Biochemist: The target is DNA polymerase III subunit delta, and the binder is an antibody Fv, numbered sequentially along each chain.

Target sequence: MLDVMTLIRNLRRPSLLARAARFGADDYRRETMLPRLLKTEKLPRPAAAVMALLDLEAAVEDQRRAQTGDYSPARHVELLIAITGEARMLSASALRAV

Starting design: VH: QVQLQQSGPRLVRPSQTLSLTCAISGDSVSSSSAAWSWIRQSPSRGLEWLGRTFPFSPWLNEYAVSVKSRITVNPDTSRNQFTLQLNSVTPEDTALYYCARGDEDSDDDSFDYWGQGTLVTVSS VL: QSALTQPASVSGSPGQSITISCTGTSSDVGGGNDVTWYQQHPDKAPKVLLYYVNKRASGVSSRFSGSKSGNTASLTISGLQAEDQADYHCSSSDLLRPVVFGGGTKLTVL

The predicted pose of the binder on its target:
């Protein structure tokens, strides 16, 4: 089973999207972002959140590669922000468990 | 075709602000295809990316953690250039400073055009 | 200290093949990190040699190739020539972290 952090580090996306995601992640609030992005009332743990976000992000990436009119750069950046923010929480949680 | 021309002082006193300018020809600082970075080089630390500015609603900046509290990178659309300001310098900031262009059209974060370099010495 | 480890120097004779390593952690090199190699001649700015681990920049000889295995990226120069004498730098970036550079490697052609 691939580690969740490895899945995130294997994402290859345009540099502009990655830069915007890192910038936005500084102000990421999971309490406001995840209910809208995941359509859920209960906030999942970071690992589960990342898995759900990666599924959504993959679909948006397919739209970007296909160059369809359905592609939303704003939605893509929001998903990448949330993935980045949750990845930071995973790293912090692992350090505390030591 | 793209050329980056640097200017600015080569000697700065400790505690002062280091200011450099990078003039762009053959491209626009406002190009959505580019990001504009400052990178420095010293014998003890090698190449070190300091920060960048790039067009995004309308402008965003990203800075290296090591200098984040002291650095500002600003575009100047009227002169087609961008600047570095590094506050409160110490002798550890002595380095050869480069400006550089990052190409947004590829999926990599590499620097395809560089300025000529400016050796800045921080000394009393 | 740089985030990526390169040997300080490497030497070779004309016609030989040499390899320069760039080693980090799994978060630096081992994952989906994009690795770029730069060539820098004395008193000149670095130039992109390879990007995306193994893609040659425009005008770069096929003598230059790149690879990545585990936490190590490698630049290989085959058919070594005198003009290959220069400093070589690696860099890495990914979604979670902006670009970082290796400490650089001085290549001497004997």

What is the site like?

Structural biologist: It is mostly helical, with a short loop, and mixes arginines with hydrophobic side chains. Every structure and outcome here is computed, and none is measured.

Biochemist: Heavy A35G trims an alanine that grazes target Arg19. If built, would this variant beat the start at binding?

Structural biologist: Probably not; it is predicted to fall short. No reliable bound arrangement emerges, so contacts can't explain why. The start remains our working design.

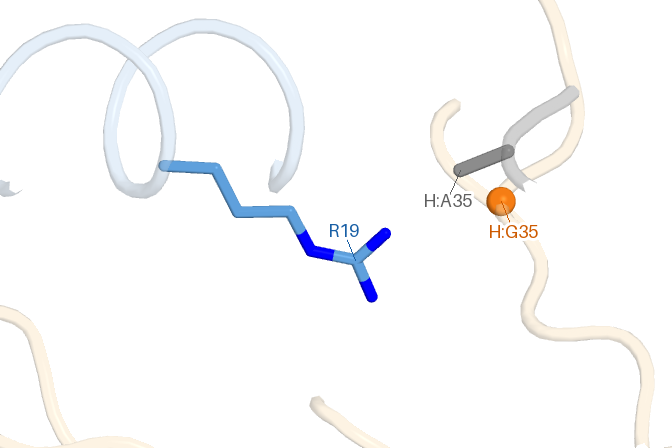
Heavy A35G beside target Arg19, with the old side chain gray, the new one orange and the target blue. Here and below, any dashes link polar atoms that lie close in one sampled model; only those that persist from model to model count as bonds in the text.

Biochemist: Heavy Phe54 rests against target Leu16 and Arg19. Is F54M likely to harm binding?

Structural biologist: Yes, it is predicted to be harmful. The variant can't be placed confidently on the target, perhaps because this spot needs phenylalanine's particular shape.

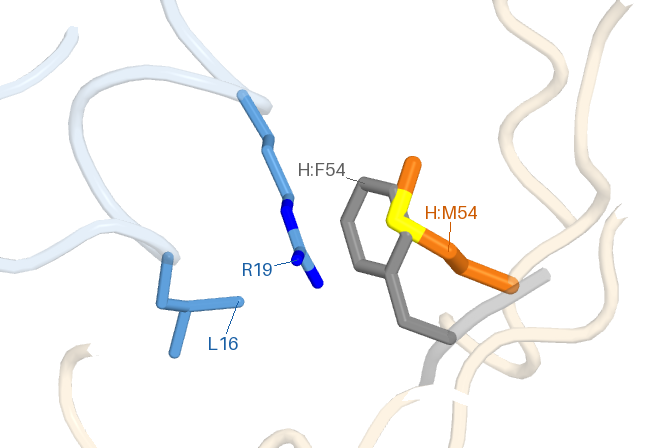
Heavy F54M with target Leu16 and Arg19.

Biochemist: Heavy Arg52 lies against target Arg19, close to that positive charge and target Arg22's. Would R52N help or hurt?

Structural biologist: Neither, by prediction, so arginine stays. Asparagine only brushes target Arg19, while heavy CDR3 adds contacts with target Arg13, Ser15 and Leu16. Reduced repulsion may offset lost packing.

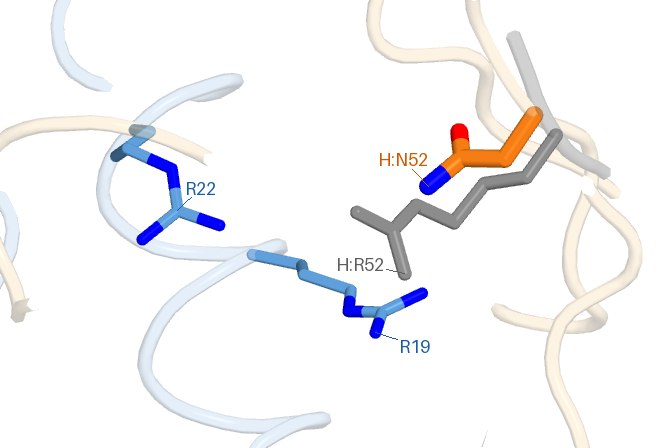
Heavy R52N with target Arg19 and Arg22.

Biochemist: Light Arg97 hardly reaches target Arg22. Is the R97T variant going to bind worse?

Structural biologist: No, it is predicted to bind better, and becomes the working design. Threonine hydrogen-bonds to target Arg9, and shedding a positive charge among the target's arginines probably helps too.

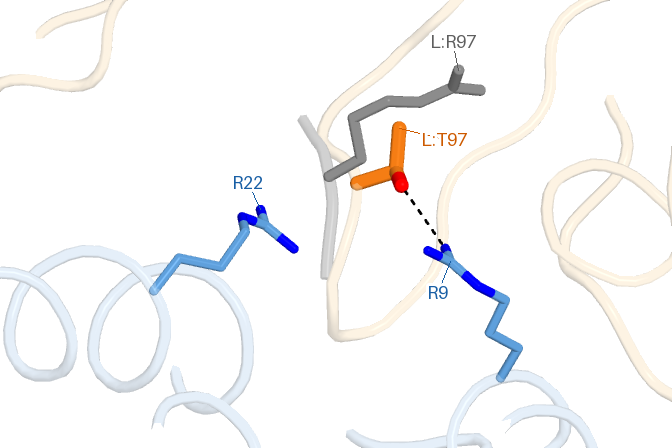
Light R97T with target Arg9 and Arg22.

Biochemist: Heavy P55Y and D108S come together. The proline has no steady target contact, and the aspartate's backbone hydrogen-bonds to target Ser15. Would this variant beat the working design?

Structural biologist: Most likely, yes. Predicted binding improves, and both swaps carry forward. Tyrosine also lacks a steady contact, serine keeps the backbone bond, and heavy Phe56 now reaches target Val77. The loops may settle differently, but neither swap can be credited alone.

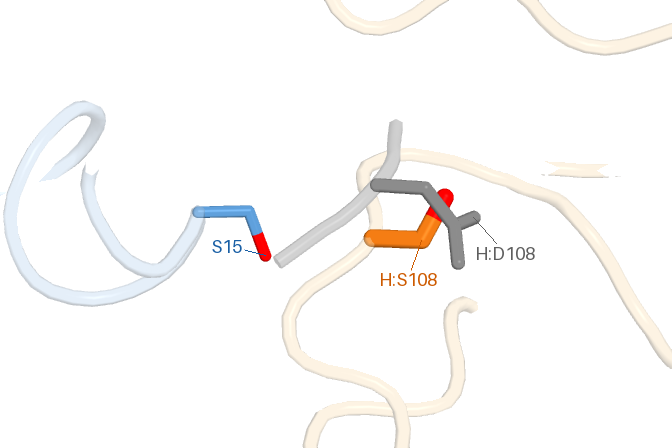
Heavy D108S with target Ser15.

Biochemist: Heavy Ala35 still just grazes target Arg19. Is A35G likely to be harmful in this background?

Structural biologist: No, the predicted benefit is large, and it joins the working design. Glycine itself hardly meets target Arg19, but the heavy Ser33 backbone now bonds to that arginine, while heavy Glu104 loses its salt bridge to it. Heavy Phe54 gains packing with target Ala20, and heavy Asp107 with target Arg13. Since the same swap hurt the start, glycine may permit a rearrangement that pays off only with some or all of the intervening swaps.

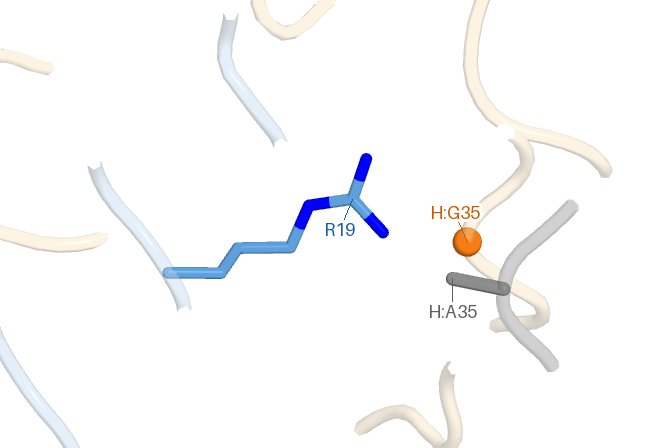
Heavy A35G with target Arg19.

Biochemist: Heavy Leu60 leans on target Phe23. Would L60F help or hurt?

Structural biologist: It is predicted to hurt badly. The ring still meets target Phe23, but the heavy Ser33 bond to target Arg19 and heavy Phe54's contact with target Ala20 disappear. Its rigid bulk may shift the neighboring loops.

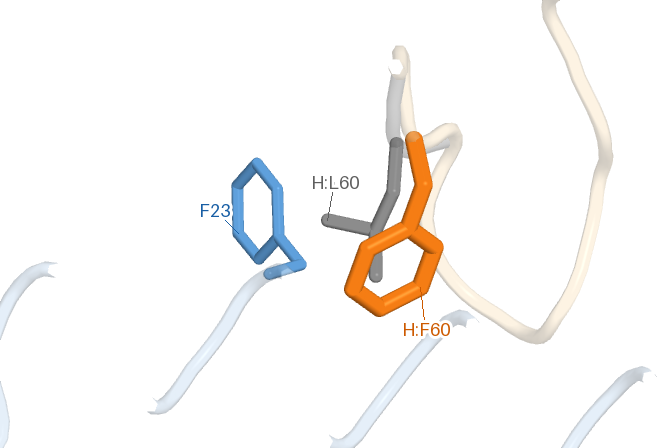
Heavy L60F with target Phe23.

Biochemist: Heavy A34Q and L60M replace an alanine skimming target Arg19 and that same leucine on target Phe23. Is this variant going to bind worse?

Structural biologist: No, about equally in the prediction, so neither is kept. Glutamine still skims target Arg19, and methionine touches target Ala20 as well as Phe23, but the heavy Ser33 bond is among several contacts lost. Gains and losses may cancel, though the swaps can't be judged separately.

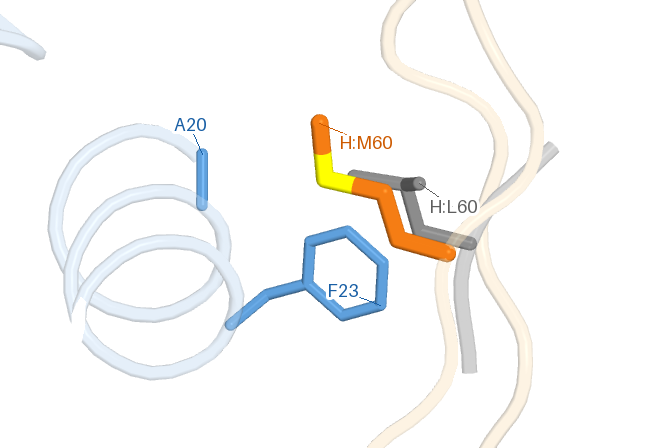
Heavy L60M with target Ala20 and Phe23.

Biochemist: Light Pro98 sits against target Arg22. Would a P98W variant outdo the working design?

Structural biologist: Probably not; it is expected to fall far short. No dependable complex emerges. My inference is that compact proline shapes light CDR3 in a way tryptophan can't.

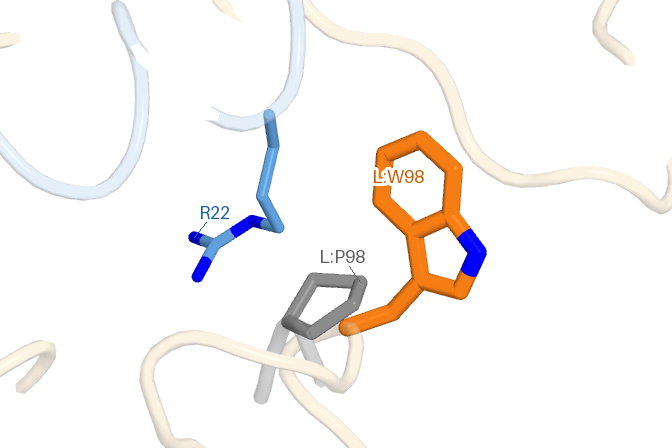
Light P98W with target Arg22.

Biochemist: Heavy Phe54 now covers target Leu16, Arg19 and Ala20. Is F54S likely to be harmful?

Structural biologist: Yes, the computed loss is large. Serine scarcely reaches target Leu16 and Arg19, and the heavy Ser33 bond goes. As with methionine, the ring's broad, flat surface seems to be missed.

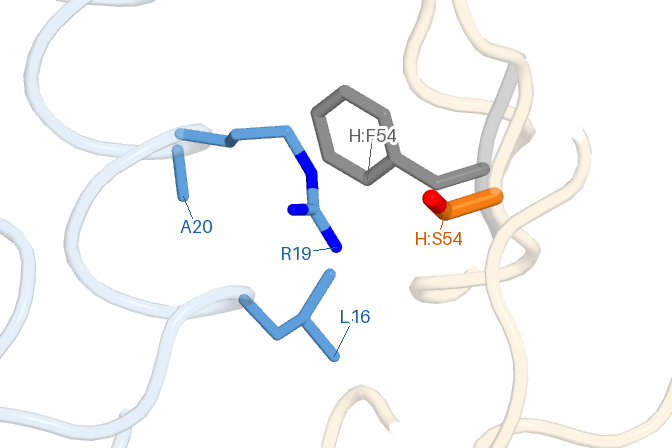
Heavy F54S with target Leu16, Arg19 and Ala20.

Biochemist: Heavy R52Y replaces the arginine lying on target Arg19 and near target Arg22. Would it help or hurt?

Structural biologist: Hurt considerably, by prediction. Tyrosine keeps the packing and hydrogen-bonds to target Arg22, but heavy Ser33 loses target Arg19 and heavy Phe54 loses target Ala20. Asparagine was tolerated, so the ring is a likelier cause than the missing charge.

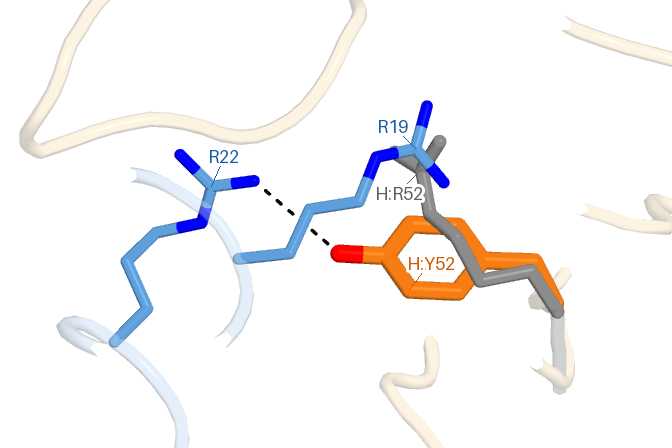
Heavy R52Y with target Arg19 and Arg22.

Biochemist: Light Tyr52 rests on target Arg12. Will the Y52F variant bind worse?

Structural biologist: No, predicted binding is about equal, and tyrosine stays. Phenylalanine makes the same contact, suggesting the hydroxyl adds little.

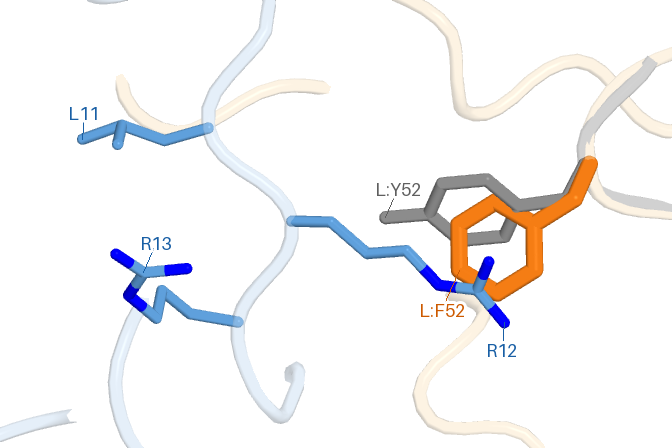
Light Y52F with target Leu11, Arg12 and Arg13.

Biochemist: Light Asp94 lies against target Arg9 and forms a salt bridge with it, while its backbone bonds to target Arg22. If built, would D94W beat the working design?

Structural biologist: Probably not; its modelled binding is far weaker. Tryptophan keeps the backbone bond, contacts target Ile8 and Arg9, and hydrogen-bonds to the target backbone at Arg9 and Leu11. That apparently can't make up for losing the salt bridge and several nearby light-chain contacts.

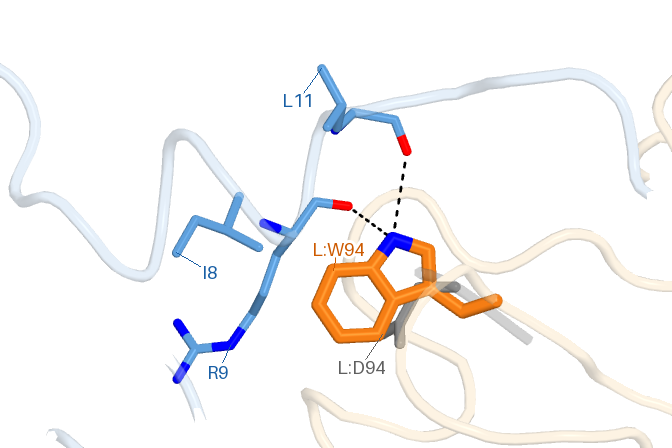
Light D94W with target Ile8, Arg9 and Leu11.

Biochemist: Heavy Ser33 bonds to target Arg19 through its own backbone. Is S33G likely to do harm?

Structural biologist: Yes, a great deal is predicted. The bond survives, so the local contact doesn't explain it. Light-chain contacts around target Ile8 and Arg9 shift, and a second glycine so near heavy Gly35 might leave the loop too loose.

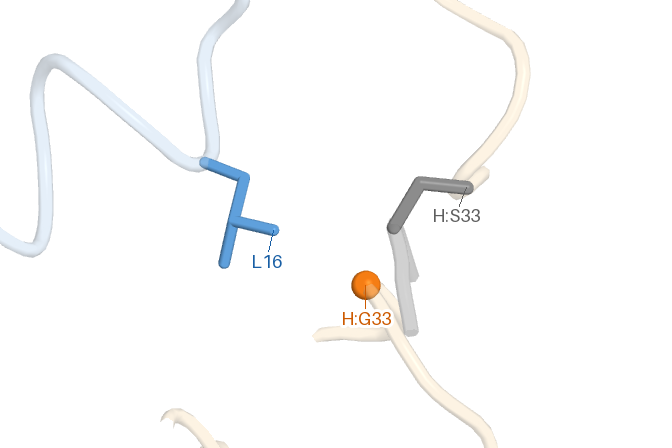
Heavy S33G with target Leu16.

Biochemist: Heavy F54W enlarges the ring that covers target Leu16, Arg19 and Ala20. Would that help or hurt?

Structural biologist: It is expected to hurt greatly. Tryptophan retains only target Arg19, and new salt bridges to that arginine from heavy Glu104 and Asp109 don't rescue it. The larger ring probably fits the hydrophobic patch poorly.

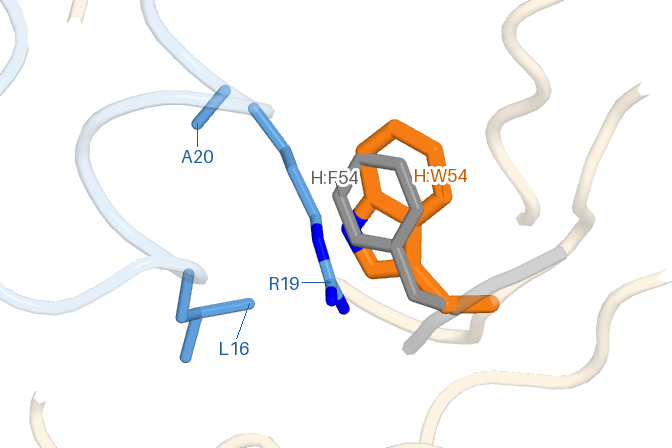
Heavy F54W with target Leu16, Arg19 and Ala20.

Biochemist: Heavy D107F comes with light L95Y. The aspartate touches target Arg13 and Pro14. The leucine contacts target Ile8, Ala18 and Leu80, and its backbone bonds to target Arg22. Is this variant going to bind worse?

Structural biologist: Yes, far worse in the prediction. Phenylalanine adds target Arg12, while tyrosine adds target Arg9 and Leu11, plus hydrogen bonds to target Thr84 and the Leu80 backbone. Yet backbone bonds from heavy Ser33, light Asp28 and light Asp94 vanish. The extra bulk may displace the loops, though either swap could be responsible.

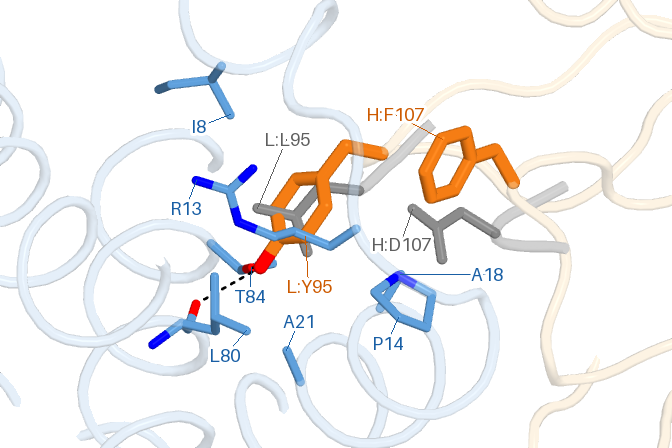
Light L95Y and heavy D107F with target Ile8, Arg13, Pro14, Ala18, Ala21, Leu80 and Thr84.

Biochemist: Which design comes out best overall?

Structural biologist: The one carrying heavy A35G, P55Y and D108S with light R97T. It is predicted to bind far better than the start, with a confidently modelled interface.

Final design: VH: QVQLQQSGPRLVRPSQTLSLTCAISGDSVSSSSAGWSWIRQSPSRGLEWLGRTFYFSPWLNEYAVSVKSRITVNPDTSRNQFTLQLNSVTPEDTALYYCARGDEDSDSDSFDYWGQGTLVTVSS VL: QSALTQPASVSGSPGQSITISCTGTSSDVGGGNDVTWYQQHPDKAPKVLLYYVNKRASGVSSRFSGSKSGNTASLTISGLQAEDQADYHCSSSDLLTPVVFGGGTKLTVL

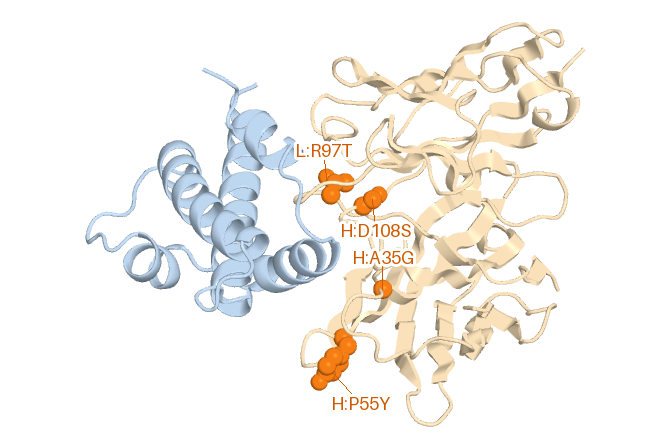
The whole final complex, with the target pale blue, the binder pale orange and side chains that differ from the start as orange spheres.

Biochemist: So what does this target want from a binder?

Structural biologist: The predictions favor closely fitted hydrophobic side chains, with polar partners for the target's arginines. On the heavy chain, that means Phe54 over target Leu16, Arg19 and Ala20, where methionine, serine and tryptophan all do worse. Heavy Phe56 extends the patch, heavy Leu60 meets target Phe23, and heavy Glu62 pairs with target Arg22. Heavy Ser33 is preferred to glycine, whereas heavy Gly35 helps only in the later background.

On the light chain, they favor acidic Asp94 and small, polar Thr97 facing target Arg9, with Pro98 against target Arg22. Light Leu95 and Leu96 cover the patch around target Ile8, Leu80 and Thr84, and either tyrosine or phenylalanine serves at light position 52.

They argue against bulky rings at heavy 52 and 60 or light 94 and 98, and against the paired rings at heavy 107 and light 95. Added contacts can accompany weaker predicted binding, so judge each swap by what it does to the whole interface.